Acidic side chains, hydrophobic patches and polar loops lay side by side at this site, so a binder had to cover nonpolar surface while compensating charged groups for the water they lost. The target was a bacterial DUF4406 domain-containing protein, and the binder was an antibody Fv.

Target sequence: MKVYLAGPMTGYVGHNFPAFNYAAKVLRDRGFEVINPAELVEDPTKPWEYYMRRDIPLLCECEAIALLPGWTESRGADLEDSIANALGMPEIIVSDYVAPIDQHNIHGKKEPING

Starting design: VH: EVQLVESGGGLVQPGGSLRLSCAASGFTISDYSIHWVRQAPGKGLEWVASIRPSWGRTYYADSVKGRFTISADTSKNTAYLQMNSLRAEDTAVYYCARVDVVDVIPFMGYWGQGTLVTVSS VL: DIQMTQSPSSLSASVGDRVTITCRASQSIYDALAWYQQKPGKAPKLLIYSASTLQSGVPSRFSGSRSGTDFTLTISSLQPEDFATYYCQQSEKRPPTFGQGTKVEIK

Co-folded model of the target and the binder:
């Protein structure tokens, strides 16, 4: 099954890439083919619209969307989930595939807010 | 200071409509998810709906889907709950709440005082 | 939907008592649990978020903990102002869901 990995990046330590990469490994070890946007690193100065235009076609090539913790509070992941739902793609909850002792690996940390 | 103030509750007959308002101050509602949570008399808390105004995304509990519409007017810093086809089981105090997020974990950090909706013949 | 089973439904205790309220999730929710206090005729107020982190301004006699899918709110020394109903709420999966509540009465 080919799955698209969605979750928060903006405002997280390391753009939450460690959580994305860990989730991709867990899902691939289970036999999923994973499209992981974190592995498609380009210019981090590009606007949100640039990455959405790149990533929506990749989502459409997948059979399911895989959701990281915090996706409900991510603009990109929320939009990707709404597209997936409109296309009839099933949802995969990444936390269901991670053992309780390892859950911290997919629960990202926000950068401190100044002032 | 962060404040949320609900208004628009009242007595309405079954099948009727009401619009609730959630006026926010001390923050910009477009930056947060705003949720409606209701509490029937003597009962617990039940989530009803949510909106992220800057994203234009809305979500509803199955019990209200198709009857209720959540919206926001960012120029008035106010969220709304349009309630149509009201039923007796919709009788409740309706609260609005701002969701805050720490380390991908959301929680309802601030609540309004509530507004009572009574649906009765 | 994730069900949150809260116990007890009510309790009576004296000022100074240690009070423990539990909440069990029907599946793993990690630390995505909040505790709210609601006094009669008032809105809920956040006490604890992320299972164990005390909200600013909340007295240190309140604490939260997790063991697997079991969550505990503890009031180490009950005060008269702690008369209220307490709710847990999970936020790991949509929709957010609440426990049934625990009414704490002061003898």
């Amino acid at each position: 099954m080919k799955v698209y990995l969605a979750g928060p990046m903006t405002g997280y330590v390391g753009h939450n890439f460690p959580a994305f990469n860990y989730a991709a490994k867990v899902l691939r070890d289970r036999g999923f083919e994973v499209i992981n946007p974190a592995e498609l690193v380009e210019d981090p100065t590009k606007p949100w619209e640039y990455y959405m235009r790149r990533d929506i076609p990749l989502l459409c090539e997948c059979e399911a969307i895989a959701l990281l913790p915090g996706w409900t509070e991510s603009r990109g992941a929320d939009l990707e989930d709404s597209i997936a739902n409109a296309l009839g793609m099933p949802e995969i909850i990444v936390s269901d595939y991670v053992a309780p002792i390892d859950q911290h690996n997919i629960h990202g940390k926000k950068e401190p807010i100044n002032g | 200071e962060v404040q949320l103030v609900e208004s628009g509750g009242g007595l309405v007959q079954p099948g009727g409509s009401l619009r609730l308002s959630c006026a926010a101050s001390g923050f910009t509602i477009s930056d947060y998810s705003i949720h409606w949570v209701r509490q029937a008399p003597g009962k617990g808390l039940e989530w009803v709906a949510s909106i992220r105004p800057s994203w234009g995304r809305t979500y509803y509990a199955d019990s209200v889907k198709g009857r209720f519409t959540i919206s926001a007017d960012t120029s008035k810093n106010t969220a709304y709950l349009q309630m149509n086809s009201l039923r007796a089981e919709d009788t409740a105090v309706y609260y609005c709440a701002r969701v805050d997020v720490v380390d991908v974990i959301p929680f309802m950090g601030y609540w309004g005082q509530g507004t009572l909706v009574t649906v009765s013949s | 939907d994730i069900q949150m089973t809260q116990s007890p439904s009510s309790l009576s205790a004296s000022v100074g008592d240690r009070v423990t309220i539990t909440c069990r999730a029907s599946q793993s929710i990690y630390d995505a649990l909040a505790w709210y206090q609601q006094k009669p005729g008032k809105a809920p107020k956040l006490l604890i978020y992320s299972a164990s982190t005390l909200q600013s301004g909340v007295p240190s006699r309140f604490s939260g903990s997790r063991s697997g899918t079991d969550f505990t709110l503890t009031i180490s020394s009950l005060q008269p102002e702690d008369f209220a109903t307490y709710y847990c709420q999970q936020s790991e999966k949509r929709p957010p869901t609440f426990g049934q509540g625990t009414k704490v009465e002061i003898k």

All structures and changes in binding described here were computed predictions, and none was observed in an experiment. Residues were numbered sequentially along each chain, without an antibody numbering scheme. Each candidate was made from, and compared with, the best design so far, called the template.

## Candidate 1: light-chain Y30F + R94G

Light-chain Y30 rested against target Q103 and H107, and light-chain R94 against target W71 and T72. With Y30F + R94G, the candidate greatly underperformed in silico and was dropped. No reliable complex was modelled. Losing the tyrosine hydroxyl, losing the arginine's packing or loosening the loop with glycine could each have contributed.

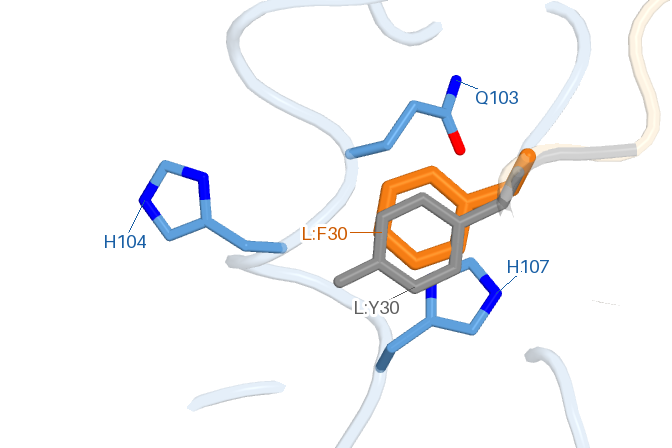
Light-chain Y30F near target Q103, H104 and H107, with the old side chain gray, the new one orange and target residues blue. Dashes in these pictures mark polar contacts in a single prediction; the text counts only contacts that most of the models share.

## Candidate 2: heavy-chain V104G

V104G removed a CDR-H3 side chain that touched target Y12, P69, G70, H107 and G108. The replacement was predicted to be harmless, though no improvement, and the template stayed. The glycine backbone hydrogen-bonded to target Y12, while heavy-chain S33 lost its hydrogen bond to target E73. Despite its broad contact, the valine appeared dispensable.

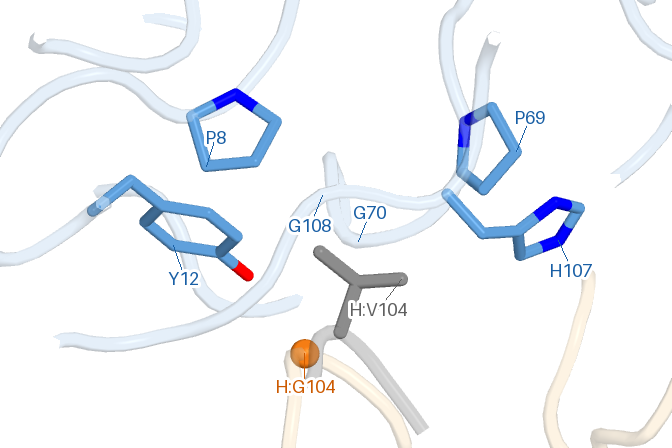
Heavy-chain V104G among target P8, Y12, P69, G70, H107 and G108.

## Candidate 3: heavy-chain R52N + D103S

Heavy-chain R52 formed a salt bridge with target E73, while heavy-chain D103 lay against target K109 and hydrogen-bonded to the backbone of target K110. R52N + D103S was inferior by the score and was not kept. Its placement on the target was uncertain. A shorter, neutral asparagine could not have preserved the salt bridge, a plausible cost, although neither replacement was tested alone.

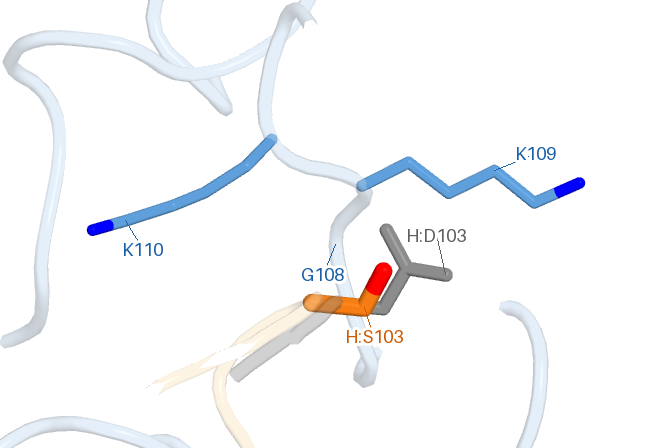
Heavy-chain D103S beside target G108, K109 and K110.

## Candidate 4: heavy-chain V99I + D103G

V99I + D103G enlarged heavy-chain V99, which only grazed target E73, and removed the aspartate that met target K109 and K110. The pair was predicted to be tolerated, leaving the template unchanged.

The isoleucine still only grazed target E73, and the glycine backbone hydrogen-bonded to target Y12. Heavy-chain W55 and R57 gained hydrogen bonds to target D78, and that arginine also formed a salt bridge with target D81, but heavy-chain P106 lost its packing against target E73. The aspartate's contacts seemed either minor or replaceable.

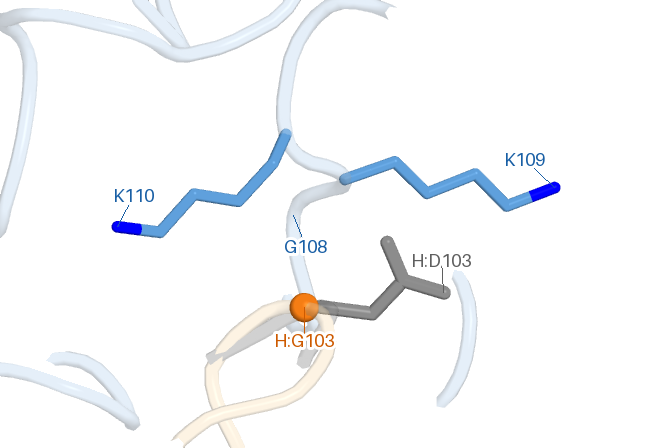
Heavy-chain D103G beside target G108, K109 and K110.

## Candidate 5: heavy-chain R57S + D103S

Heavy-chain R57 lay against target D78 in a salt bridge, and heavy-chain D103 contacted target K109 and K110. Turning both into serine was predicted to be harmful, so the template stood. Heavy-chain S57 offered target D78 just a hydrogen bond, and heavy-chain S103 brushed target H107 and G108. Since candidate 4 had tolerated losing the aspartate, the missing salt bridge was the likelier cause.

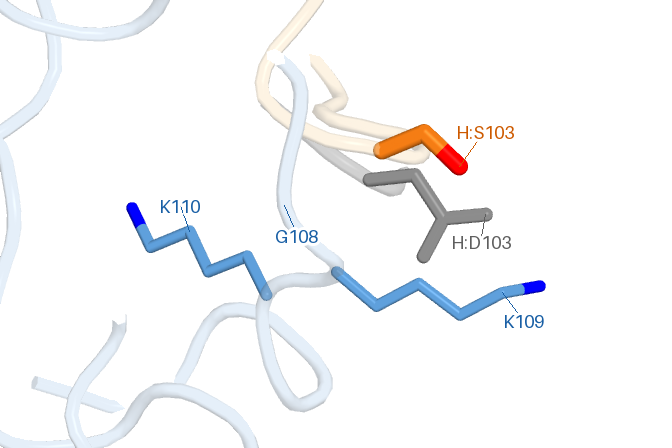
Heavy-chain D103S with target G108, K109 and K110.

## Candidate 6: heavy-chain W55Q + P106N

Heavy-chain W55 spread across target E73, S74, R75 and D78, and heavy-chain P106 also touched target E73. W55Q + P106N was far inferior by the score and was discarded. No dependable binding geometry emerged. Glutamine probably could not match the broad face of the indole, and removing proline may have loosened CDR-H3, but the effects could not be separated.

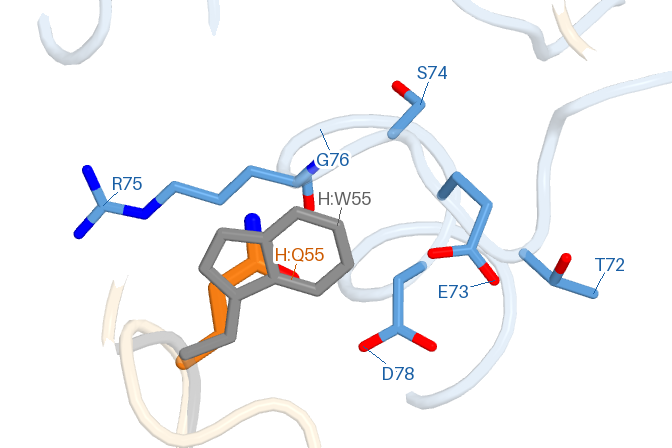
Heavy-chain W55Q, laid onto the template's pose, with target T72, E73, S74, R75, G76 and D78.

## Candidate 7: heavy-chain D103N + light-chain E92W

These replacements removed two acids: heavy-chain D103, beside target K109 and K110, and light-chain E92, which scarcely reached target P69 and S95. The candidate outperformed the template in silico and took its place.

Light-chain W92 nestled against target L67, P69, W71 and I93, with a backbone hydrogen bond to target W71. Heavy-chain N103 merely brushed target H107. Meanwhile, heavy-chain S33 lost its bond to target E73, and light-chain Y30 its packing against target Q103. Covering a hydrophobic patch with a large ring was the likeliest benefit, though the tryptophan was never tested separately.

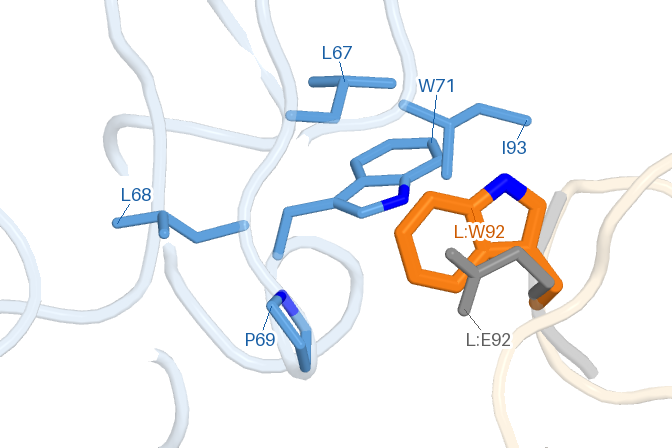
Light-chain E92W, with the old binder laid onto the new pose, among target L67, L68, P69, W71 and I93.

## Candidate 8: light-chain D31N

D31N neutralized a CDR-L1 residue that had no lasting contact with the target. It was predicted to be helpful and was carried forward. The asparagine made no lasting contact either, but neighbouring light-chain Y30 regained its packing against target Q103. An indirect effect on loop shape or local charge was possible, though the contacts did not settle the cause.

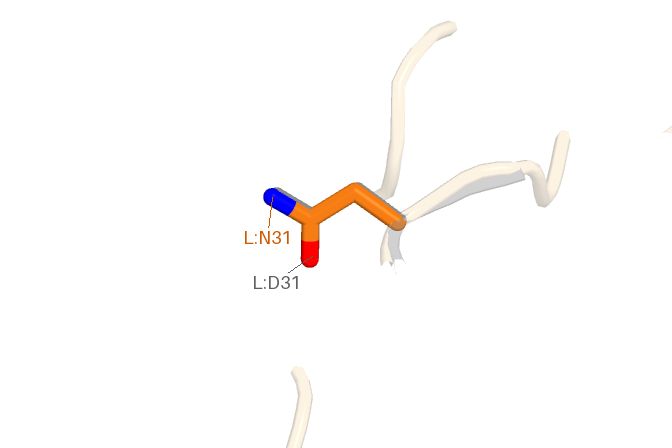
Light-chain D31N, with no target residue close enough to be drawn.

## Candidate 9: light-chain S28T

Light-chain S28 hydrogen-bonded to target D96, and S28T kept the hydroxyl while adding a methyl group. This was predicted to be severely damaging, and serine stayed. The complex could not be modelled with confidence. Threonine's branching may have turned the hydroxyl away or crowded the loop, as can happen even with a conservative replacement.

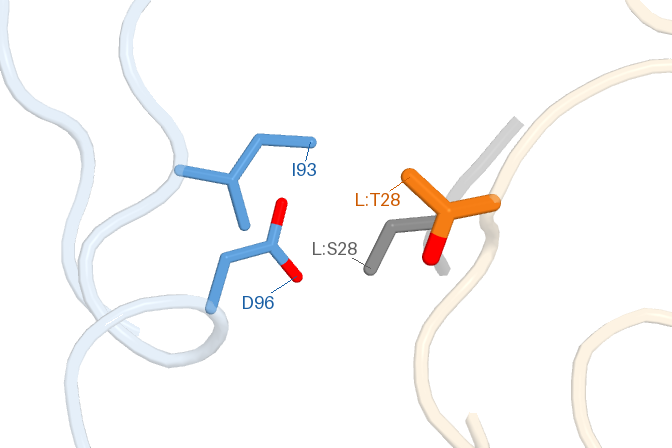
Light-chain S28T near target I93 and D96.

## Candidate 10: light-chain Y30W

Light-chain Y30 now touched target P69, S95, Q103 and H107 and hydrogen-bonded to that histidine. Y30W underperformed in silico by a wide margin and was set aside. No trustworthy pose was found. The larger ring may have fitted poorly, and, like phenylalanine in candidate 1, it lacked the tyrosine's hydrogen-bonding oxygen.

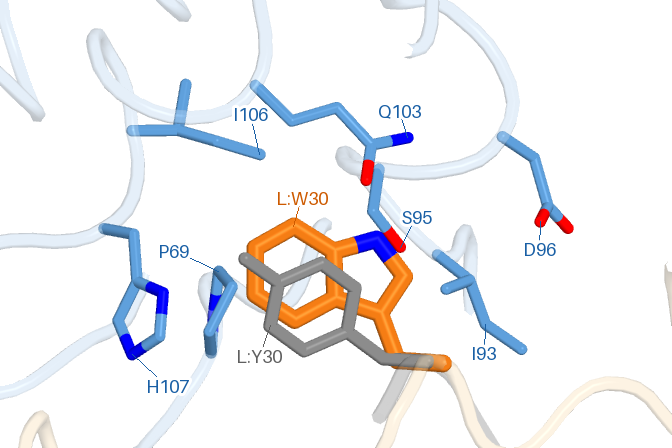
Light-chain Y30W, laid onto the template's pose, with target P69, I93, S95, D96, Q103, I106 and H107.

## Candidate 11: heavy-chain R57L

R57L put a hydrophobic side chain in place of the arginine paired with target D78. By the score it was far inferior, and the template was retained. Its contacts could not be assigned reliably. Leucine offered the carboxylate neither charge nor a hydrogen bond, which strengthened the suspicion raised by candidate 5.

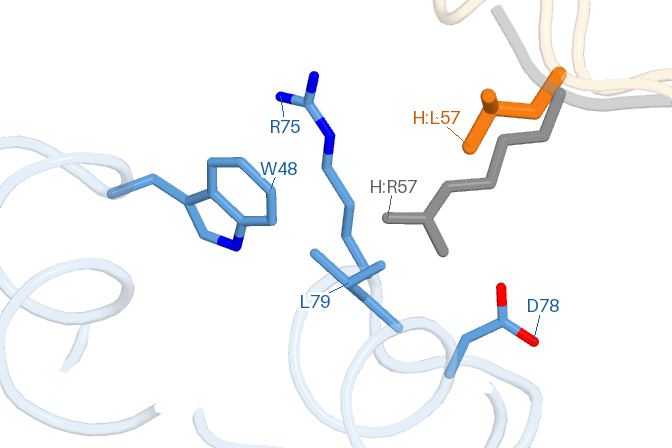
Heavy-chain R57L, laid onto the template's pose, near target W48, R75, D78 and L79.

## Candidate 12: heavy-chain R57Y

R57Y exchanged the same salt-bridging arginine for a ring bearing a hydroxyl. It was predicted to be very harmful and was not adopted. The bound arrangement again remained unresolved. Small polar, aliphatic and aromatic residues here had all appeared in inferior candidates, suggesting that target D78 favored arginine's positive charge and reach.

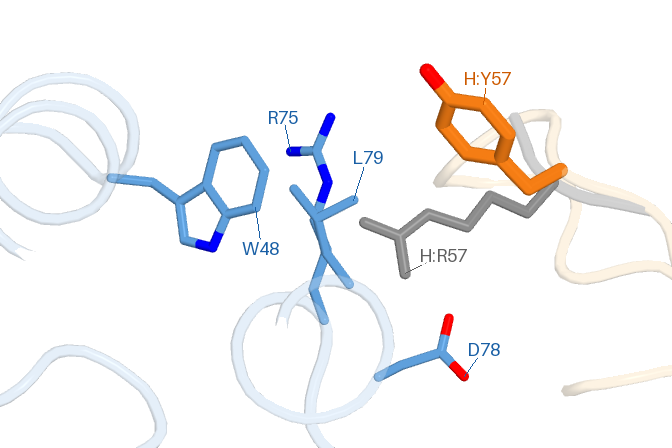
Heavy-chain R57Y, laid onto the template's pose, near target W48, R75, D78 and L79.

## Candidate 13: light-chain Y30D

Y30D placed a short acid where tyrosine had touched target P69, S95, Q103 and H107. Superior by the score, this candidate became the template.

The aspartate lay against target S95 and kept a hydrogen bond to target H107. Heavy-chain S33 recovered its bond to target E73, heavy-chain I105 met target H107, and light-chain R94 met target T72, while heavy-chain V104 lost its packing against target G70. Together with the phenylalanine and tryptophan candidates, this suggested that a well-placed oxygen mattered more here than aromatic bulk.

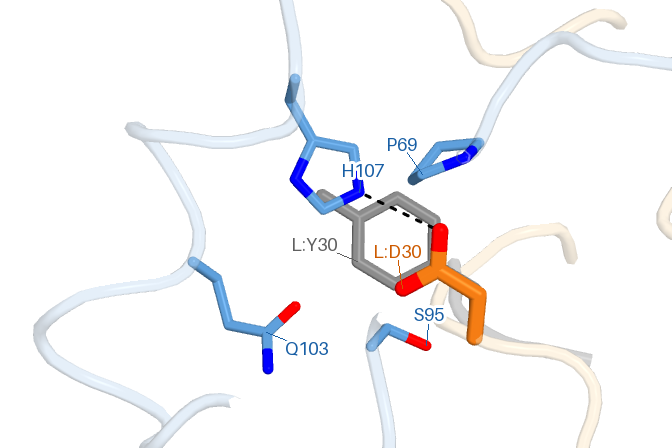
Light-chain Y30D beside target P69, S95, Q103 and H107.

## Candidate 14: heavy-chain V99I + V104G

Heavy-chain V99 still grazed target E73. Heavy-chain V104 touched target Y12, P69, H107 and G108 and shared a backbone hydrogen bond with the last of these. V99I + V104G was predicted to be advantageous, and both replacements were kept.

The isoleucine's contact with target E73 remained marginal, while the glycine bonded backbone to backbone with target G70, perhaps because the loop could settle differently. Each replacement had earlier appeared in a candidate that merely matched its template, so the gain might have depended on their pairing or on the intervening changes.

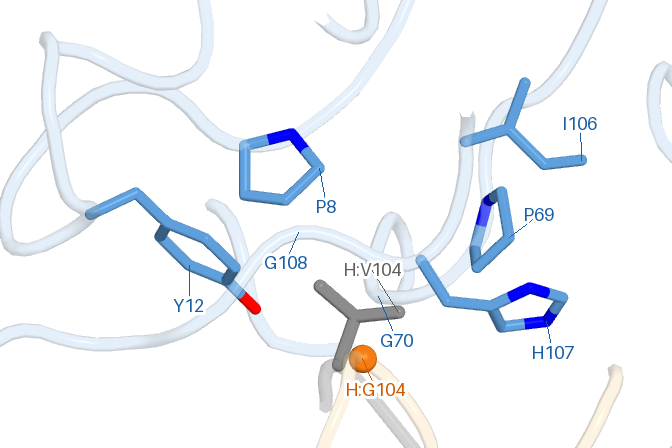
Heavy-chain V104G among target P8, Y12, P69, G70, I106, H107 and G108.

## What the predictions favored

Candidate 14 was the best design overall and far outperformed the starting design in silico. It carried heavy-chain V99I + D103N + V104G and light-chain Y30D + D31N + E92W.

Final design: VH: EVQLVESGGGLVQPGGSLRLSCAASGFTISDYSIHWVRQAPGKGLEWVASIRPSWGRTYYADSVKGRFTISADTSKNTAYLQMNSLRAEDTAVYYCARIDVVNGIPFMGYWGQGTLVTVSS VL: DIQMTQSPSSLSASVGDRVTITCRASQSIDNALAWYQQKPGKAPKLLIYSASTLQSGVPSRFSGSRSGTDFTLTISSLQPEDFATYYCQQSWKRPPTFGQGTKVEIK

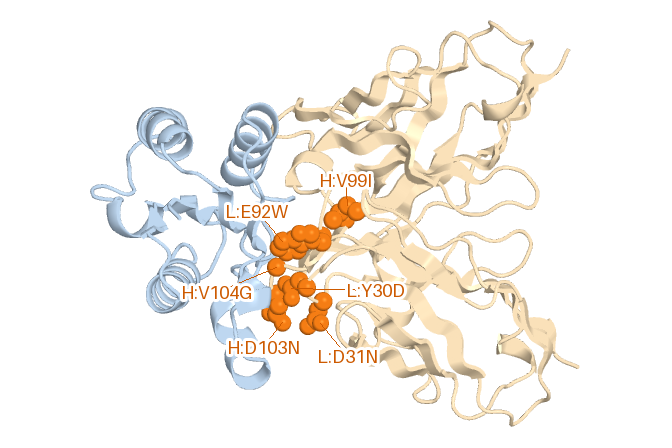
The whole final complex, with the target pale blue, the binder pale orange and side chains that differ from the start as orange spheres.

Around target E73 and D78, the predictions favored a long cation at heavy-chain 57 and, less certainly, a broad aromatic at heavy-chain 55 with proline at 106. Heavy-chain S33 and Y59 supplied hydrogen bonds to these acids. In the final model, light-chain R94 also formed a salt bridge with target D78, as light-chain K93 did with target E91.

The hydrophobic patch around target L67, P69, W71 and I93 appeared to suit tryptophan at light-chain 92. Nearby, small polar residues were preferred: light-chain S28 facing target D96, light-chain D30 facing target S95 and H107, and neutral light-chain N31. Heavy-chain 103 did not need its acid, and glycine sufficed at heavy-chain 104, where the backbone made the contact.

The predictions argued against uncharged residues at heavy-chain 57, threonine at light-chain 28 and tryptophan at light-chain 30. On the weaker evidence of paired replacements, they also discouraged phenylalanine at light-chain 30 and giving up heavy-chain R52, W55 or P106, or light-chain R94.